# Design review of a nanobody against the RimM PRC barrel

The starting design was a 124-residue nanobody that had no reliably predicted position on its target, the PRC barrel domain of ribosome maturation factor RimM from Nostoc sp. All structures and binding effects described here came from computation, not from experiment.

Target sequence: GEDEYHVVDLIGMEVFLQASGDLVGAVVDVIPAGNDLLEVSLHEPVTSDKKPKTVLIPFVKAIAPVVDLQTRRIEITPPPGL

Starting nanobody: EVQLVESGGGVVQPGGSLRLSCAASGFLSIYNSRYWYRQAAGIERELIASISKTVPPKYVDSVKGRFTISRDNSENTMYLQMNSLRAEDTGLYYCAAFTFEPEDEYQYTFEAYWGQGTLVTVSS

The two are predicted to dock like this:
Amino acid sequence: GEDEYHVVDLIGMEVFLQASGDLVGAVVDVIPAGNDLLEVSLHEPVTSDKKPKTVLIPFVKAIAPVVDLQTRRIEITPPPGL
Amino acid sequence: EVQLVESGGGVVQPGGSLRLSCAASGFLSIYNSRYWYRQAAGIERELIASISKTVPPKYVDSVKGRFTISRDNSENTMYLQMNSLRAEDTGLYYCAAFTFEPEDEYQYTFEAYWGQGTLVTVSS
């Protein structure tokens, strides 16, 4: 269906915080687990050492409610209430 | 450890004003975006305002022109100035933040942090 995604389609998509619009980074891998995890290469360094860093983001609708293949954009948000 | 603490809630008449504060500690600097949510009885929490270093403040339509989100120069404290308060603004107000916590030397996990909430009551 339309809400199924191939890993190859997700690689390179940019990930944004939905509420603020801040760019988090770009998807570099999808890691299979109980739920798939997006491995996202961070746009800005988190630490002064400037080493490349990634963040693991659960790929579920509650956390990533928007996946737009036309604009190559994923929007993430915290789950409500917790 | 990340901590968020809200303050400034209270009882106010319609048309009145309140200023909420959210003190924050323990955040990694680059993802210092902050959010105000509110929750009226019996409904889900609603995002009402956000602020970040790179994107101008954003507001839900119901509060535009009445509420102003800001942060101090140190970025450790965020504020919500609420003017022209209405009965529908009554609720529990939460500040929230997203941050990335280190998993190991190369990886982070995405984490959400919430304060305890501060109650705002606008008397009819």

Each step made substitutions in the incumbent, the best design up to that point. Residues are numbered sequentially along each chain, without an antibody numbering scheme.

## Step 1: L28I and F98W

L28I and F98W left predicted binding essentially unchanged. The first moved a side-chain branch closer to the backbone in CDR1, and the second enlarged an aromatic ring in CDR3. Both positions stayed hydrophobic, and the nanobody still found no definite place on the target. The starting design remained the incumbent.

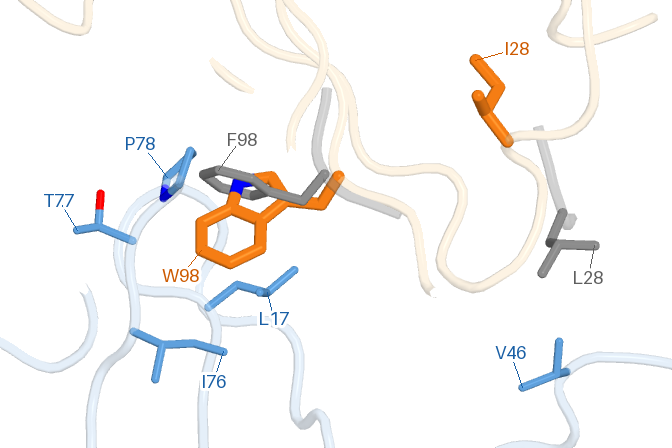
F98W and L28I near target Leu17, Val46 and Pro78, with old side chains in gray, new ones in orange and target residues in blue. Throughout, dashed lines are the polar contacts of just the one model drawn; the text goes by what most predictions agree on, which may be fewer bonds.

## Step 2: Y31S and T109L

With Y31S and T109L, the design underperformed in silico. CDR1 gave up an aromatic ring for a small polar side chain, while CDR3 traded a hydroxyl for more hydrocarbon. Neither design had a dependable pose, so contacts could not explain the loss.

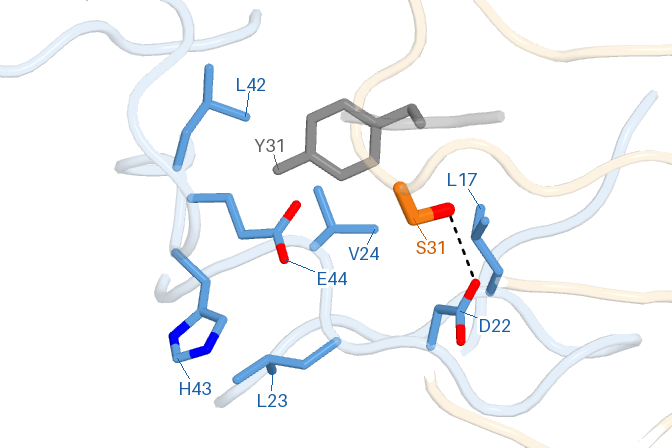
Y31S beside target Asp22, Leu23, Val24 and Glu44.

## Step 3: I30R and F98W

Combining I30R with F98W reduced predicted binding, and the pose stayed uncertain. Trp98 had been tolerated in step 1, which cast suspicion on the long, charged arginine replacing a hydrophobic CDR1 residue, although that substitution was not tested alone.

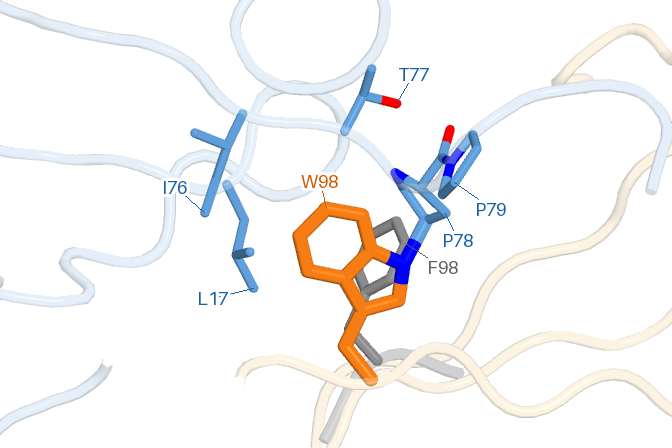
F98W with target Leu17 and the stretch from Ile76 to Pro79.

## Step 4: L28W and Y31L

L28W and Y31L probably reduced predicted binding. Together they moved aromatic bulk within CDR1, from position 31 to position 28. No trustworthy pose emerged to interpret, and the starting design was kept.

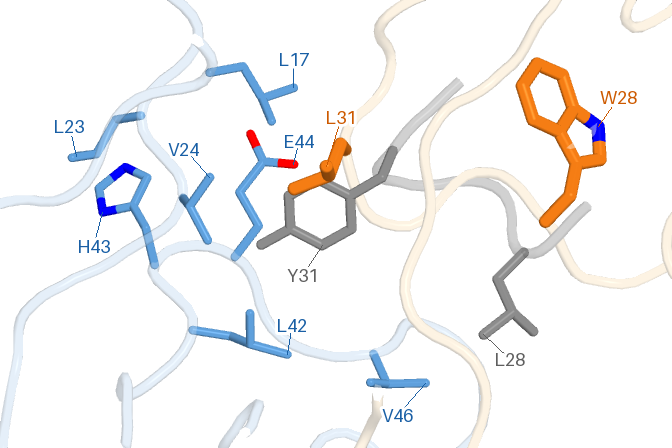
Y31L and L28W near target Leu23, Val24, Glu44 and Val46.

## Step 5: F98Y, Y106D and Q107T

The CDR3 substitutions F98Y, Y106D and Q107T improved predicted binding and were carried forward. The nanobody now adopted a defined pose, with its Tyr98 against target Leu17, Ala19 and Pro78, a nonpolar patch suited to an aromatic ring. Binder Asp106 made no consistent contact, and Thr107 only grazed target Leu56. Although Tyr98 had the clearest role at the interface, the gain could not be assigned to any one substitution.

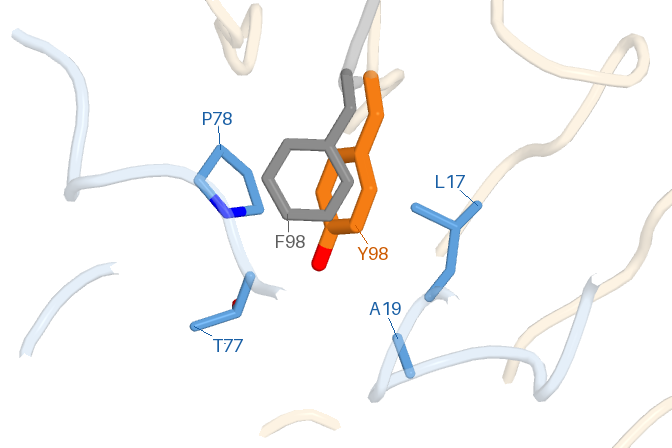
F98Y among target Leu17, Ala19, Thr77 and Pro78.

## Step 6: K53I and A112F

The variant carrying K53I and A112F underperformed the new incumbent in silico. Binder position 53, in CDR2, had no lasting contact as either lysine or isoleucine. In CDR3, Phe112 rested on target Pro78, as alanine had. Elsewhere, binder Ser33 gained a hydrogen bond to target Asp22, but binder Tyr31 lost its packing against target Asp22 and Leu23, and binder Tyr35 left target Ala19. This rearrangement may have cost more than it returned.

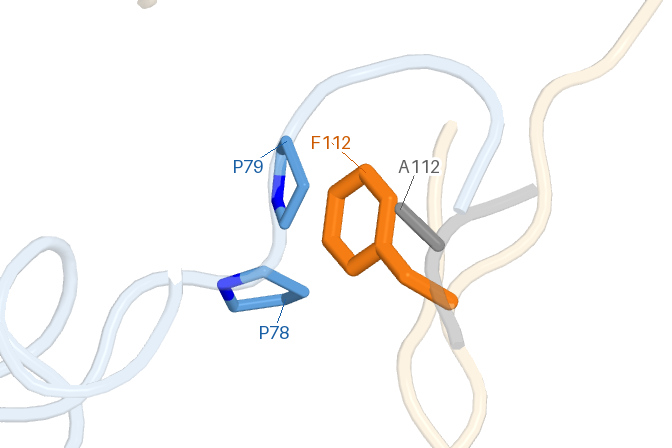
A112F next to target Pro78 and Pro79.

## Step 7: V55H, Y98F and F110I

After V55H, Y98F and F110I, predicted binding was about the same, and the incumbent stayed. In CDR2, Val55 had lain against target Ser20 and Asp22, whereas histidine touched Gly21 and Asp22 and hydrogen-bonded to the Gly21 backbone. Binder Phe98 kept target Leu17 and Pro78 and took over Ile76 and Thr77. Binder Phe110 had covered that same patch, but the smaller Ile110 met target Ile57 instead. The Tyr98 hydroxyl thus appeared dispensable, at least in this combination.

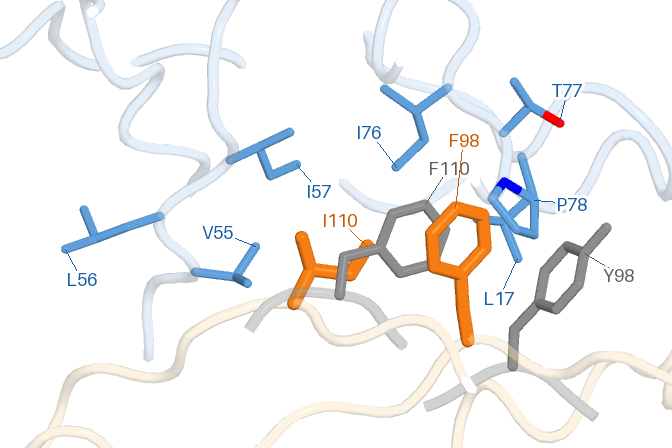
F110I and Y98F with target Leu17, Ile57, Ile76 and Pro78.

## Step 8: S52N, F100Y and Y108H

S52N, F100Y and Y108H sharply reduced predicted binding, and the pose became unreliable. In the incumbent, Ser52 of CDR2 hydrogen-bonded to target Asp22. In CDR3, Phe100 sat among target Val24, Val46, Thr47, Val55 and Ile57, while binder Tyr108 lay along target Thr47, Asp49, Pro52 and Val55 and hydrogen-bonded to Asp49. Crowding near Asp22 or a hydroxyl in the largely nonpolar pocket could have done the damage, but the effects were not separable.

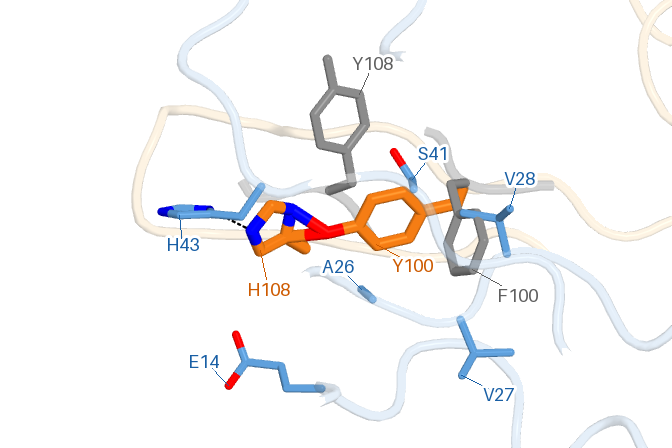
F100Y and Y108H, with the old binder laid onto the new pose, near target Glu14, Val27, Val28 and His43.

## Step 9: L28H, Y98L and E111F

With L28H, Y98L and E111F, predicted binding was reduced and the nanobody lost its defined placement. Binder Leu28 had made no regular contact, and Glu111 had only brushed target Pro78. Binder Tyr98 had been well engaged with target Leu17, Ala19 and Pro78, so losing its flat ring was a plausible, though unproven, cause.

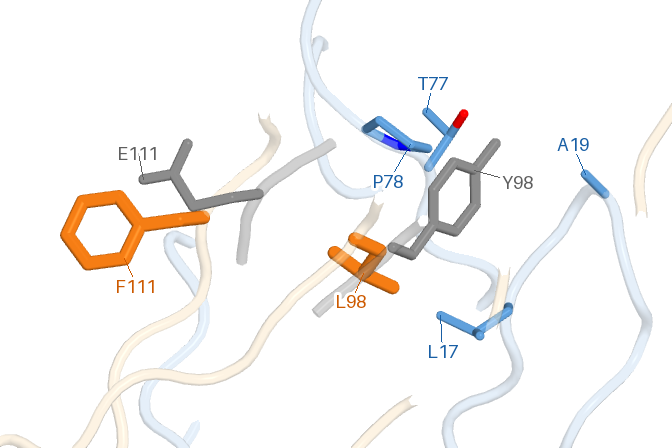
Y98L and E111F near target Leu17, Ala19, Thr77 and Pro78.

## Step 10: K53I and F100L

K53I and F100L made no appreciable difference to predicted binding and were not retained. Binder position 53 again stayed out of the interface. Leu100 touched target Leu42 and Val55, giving up the broader packing of phenylalanine and its backbone hydrogen bond with target Ser48. Meanwhile, binder Tyr31 moved from target Asp22 and Leu23 to Leu42 and the backbones of His43 and Glu44. A smaller hydrophobic residue seemed sufficient at position 100.

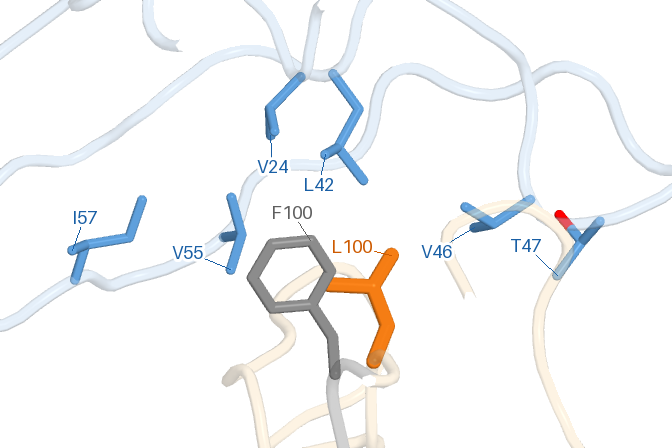
F100L among target Val24, Leu42, Val46, Val55 and Ile57.

## Step 11: Y31V, S50N and Y98W

The combination of Y31V, S50N and Y98W underperformed in silico, with no clear pose. Binder Tyr31 had spread across target Asp22, Leu23, Glu44 and Val46 and hydrogen-bonded to the Leu23 backbone, a reach that valine could hardly match. Binder Ser50, in CDR2, had bonded to the backbone of target Ala19 and touched Ser20. Both it and binder Tyr98 became bulkier, so any of these substitutions might have disturbed the fit.

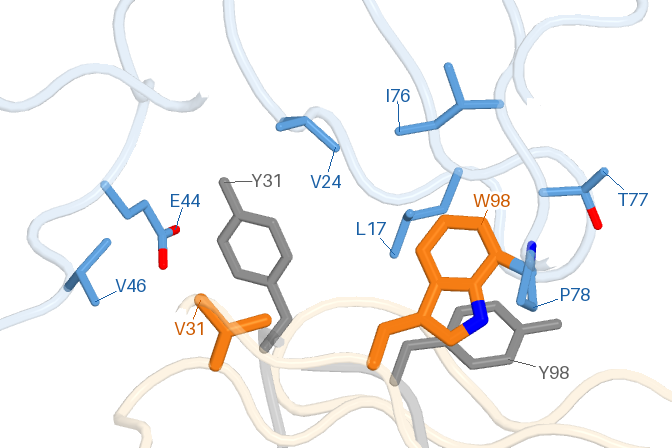
Y98W and Y31V with target Leu17, Glu44, Val46 and Pro78.

## Step 12: P102A, Y108S and E111V

P102A, Y108S and E111V left predicted binding level with the incumbent, which was kept. Binder positions 102 and 111 were peripheral before and after. Ser108 lost the tyrosine's packing and its hydrogen bond to target Asp49, and merely skimmed target Val55 and Leu56. New contacts may have compensated: binder Phe27 reached target Thr47, and binder Asp104 and Glu105 formed backbone hydrogen bonds to target Lys50.

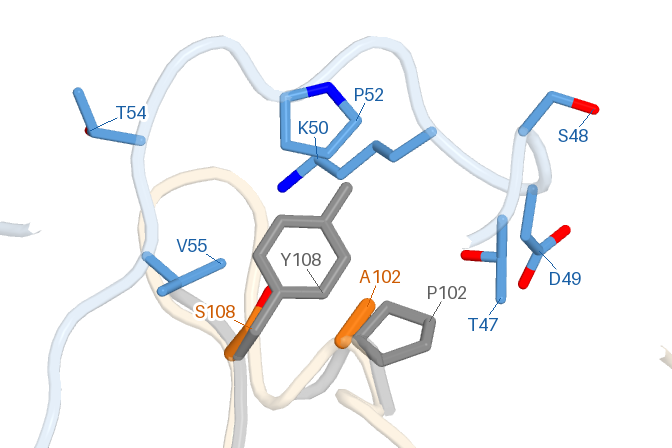
Y108S and P102A beside target Thr47, Asp49, Lys50 and Pro52.

## Step 13: S52Y, T54H and Y108N

S52Y, T54H and Y108N caused a large reduction in predicted binding and left the pose unresolved. Binder Ser52 and Thr54 had both hydrogen-bonded to target Asp22, a role that suits short hydroxyl side chains. Binder Tyr108 had lain against the target loop around Asp49, but its replacement had been tolerated in step 12. That pointed tentatively to the bulky rings in CDR2, though asparagine at 108 could also have contributed.

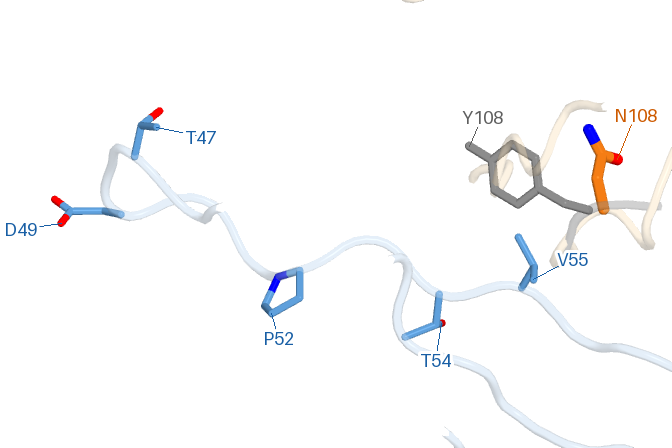
Y108N near target Thr47, Asp49, Pro52 and Val55.

## Step 14: I30R, V55G and F100L

With I30R, V55G and F100L, predicted binding was effectively unchanged, and the incumbent stood. The pose shifted, and binder position 30 exchanged a nonpolar contact with target Leu17 for a salt bridge to Glu44. Binder Gly55 lost the valine's contacts with target Ser20 and Asp22. Binder Leu100 again met target Leu42 and Val55, and binder Tyr31 moved as in step 10. The new charge pair may have offset the lost packing.

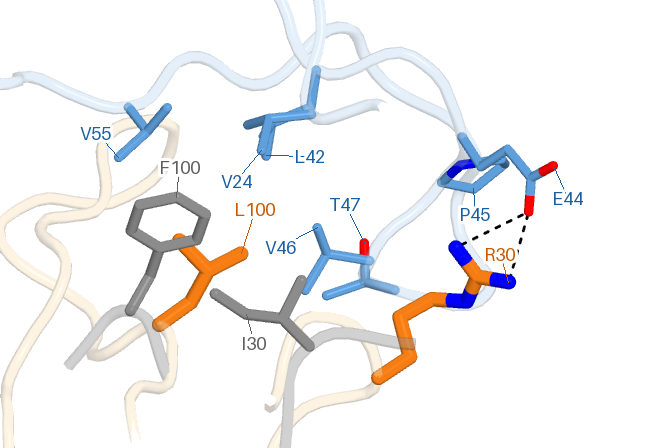
F100L and I30R with target Leu42, Glu44, Val46 and Val55.

## Step 15: Y31A, V55G and E101L

Y31A, V55G and E101L reduced predicted binding. Binder Ala31 kept none of the tyrosine's contacts, and Leu101 in CDR3 lost the glutamate's hydrogen bond to target Ser48. In a shifted pose, binder Gly55 made a backbone hydrogen bond with target Ser20, but binder Ser52 let go of target Asp22. Since V55G had been tolerated in step 14, the other substitutions were likelier causes.

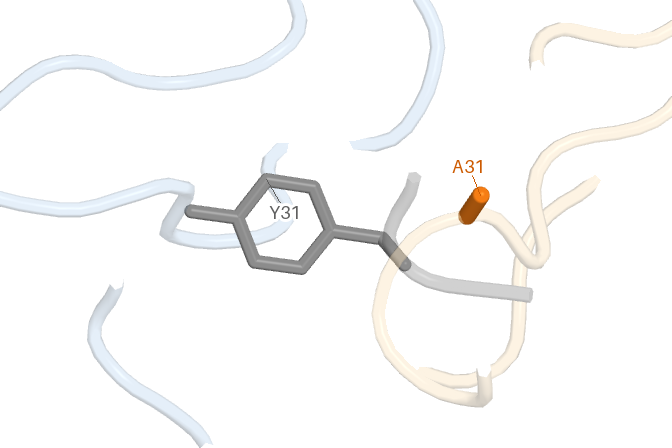
Y31A, with the old binder laid onto the new pose and no target residue near enough to be drawn.

## Step 16: F100L and A112F

Together, F100L and A112F greatly improved predicted binding, and this design became the incumbent. Binder Leu100 settled against target Val46 and Val55, a narrower footprint than the phenylalanine's, while binder Phe112 offered target Pro78 a ring in place of a methyl group.

The intervening CDR3 residues also engaged differently. Binder Glu105 formed a salt bridge with target Lys51, binder Asp106 met target Lys53, and binder Thr107 hydrogen-bonded to target Thr54, although binder Tyr98 and Tyr108 shed some packing. Neither substitution had brought a gain with other partners in steps 6, 10 and 14. They may have reseated the loop jointly, or those partners may have masked a benefit.

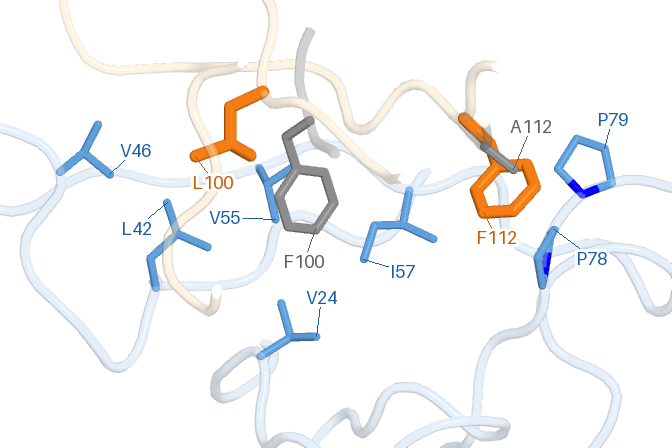
F100L and A112F with target Val46, Val55, Ile57 and Pro78.

## Step 17: L28I and V55G

L28I and V55G left predicted binding about where it was and were not adopted. Binder Ile28 touched target Val46 more lightly than leucine had. Binder Gly55 lost contact with target Ser20 and Asp22, and the hydrogen bonds to those residues from binder Lys58 and Ser52 disappeared too. CDR1 may have made up the difference, as its Ile30 reached target Glu44 and Val46 and its Tyr31 bonded to the backbone of target Val24.

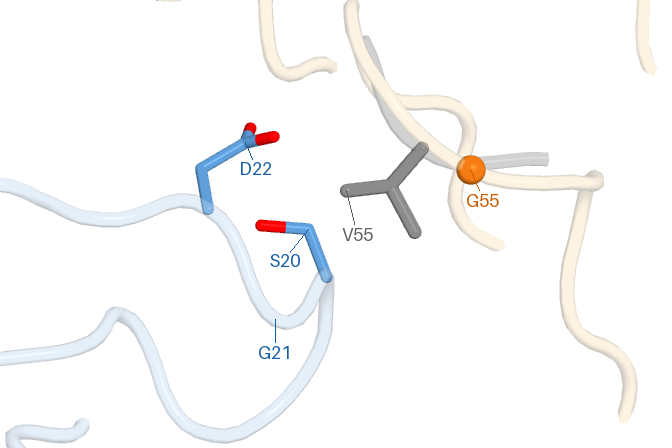
V55G beside target Ser20, Gly21 and Asp22.

## Step 18: L28I, T109I and F110L

The design with L28I, T109I and F110L slightly outperformed the incumbent in silico and replaced it. Binder Ile28 stayed on target Val46, and binder Ile109, like threonine before it, made only glancing contact with target Val55 and Leu56. Binder Leu110 kept target Ile57 but gave up Leu17, Val55 and Ile76. Elsewhere, binder Tyr35 gained a hydrogen bond to target Ser20, and binder Tyr108 returned to target Val55. The small gain may therefore have been indirect.

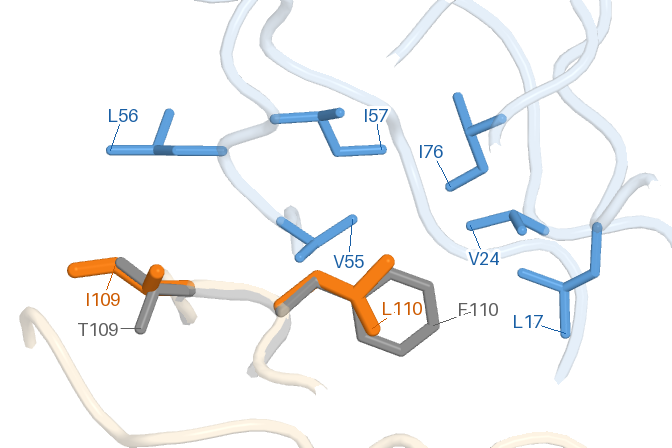
F110L and T109I near target Leu17, Val55, Leu56 and Ile57.

## The final design

The step 18 design was the best overall, carrying L28I, F98Y, F100L, Y106D, Q107T, T109I, F110L and A112F. It far outperformed the starting nanobody in silico, although its interface was predicted with only moderate confidence.

Final sequence: EVQLVESGGGVVQPGGSLRLSCAASGFISIYNSRYWYRQAAGIERELIASISKTVPPKYVDSVKGRFTISRDNSENTMYLQMNSLRAEDTGLYYCAAYTLEPEDEDTYILEFYWGQGTLVTVSS

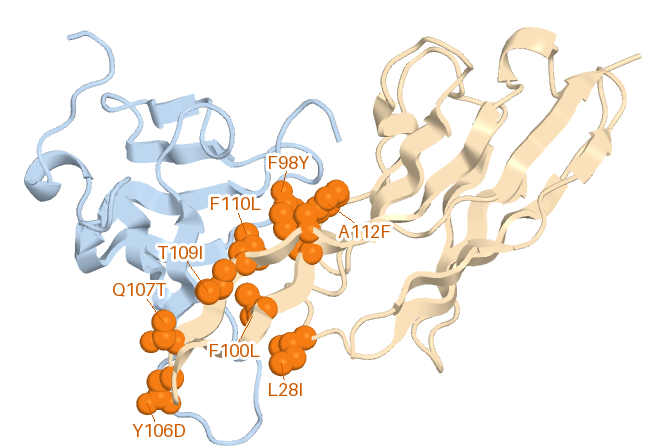
The final complex, with the target in pale blue, the binder in pale orange and the side chains that differ from the start as orange spheres.

## What this target wants from a binder

The predictions favored a CDR3 that combined aromatic and aliphatic packing. Binder Tyr98 and Phe112 placed rings against target Pro78, while leucines at 100 and 110 served the target's Val46, Val55 and Ile57 surface. Between them, acidic binder residues at 105 and 106 complemented target Lys51 and Lys53, and binder Thr107 hydrogen-bonded to target Thr54. The backbones of binder Asp106 and Tyr108 paired with the target strand at Thr54 and Leu56. These features arose through grouped substitutions and were best supported as a set.

Outside CDR3, the predictions favored tyrosine at binder position 31, against target Asp22, Leu23 and Glu44, and small hydroxyl side chains at binder positions 33, 52 and 54, around target Asp22. Binder position 55 was more forgiving. The changes to avoid were shrinking binder Tyr31, which consistently accompanied a probable or clear loss, and enlarging binder Ser52, which accompanied the steepest reductions in predicted binding.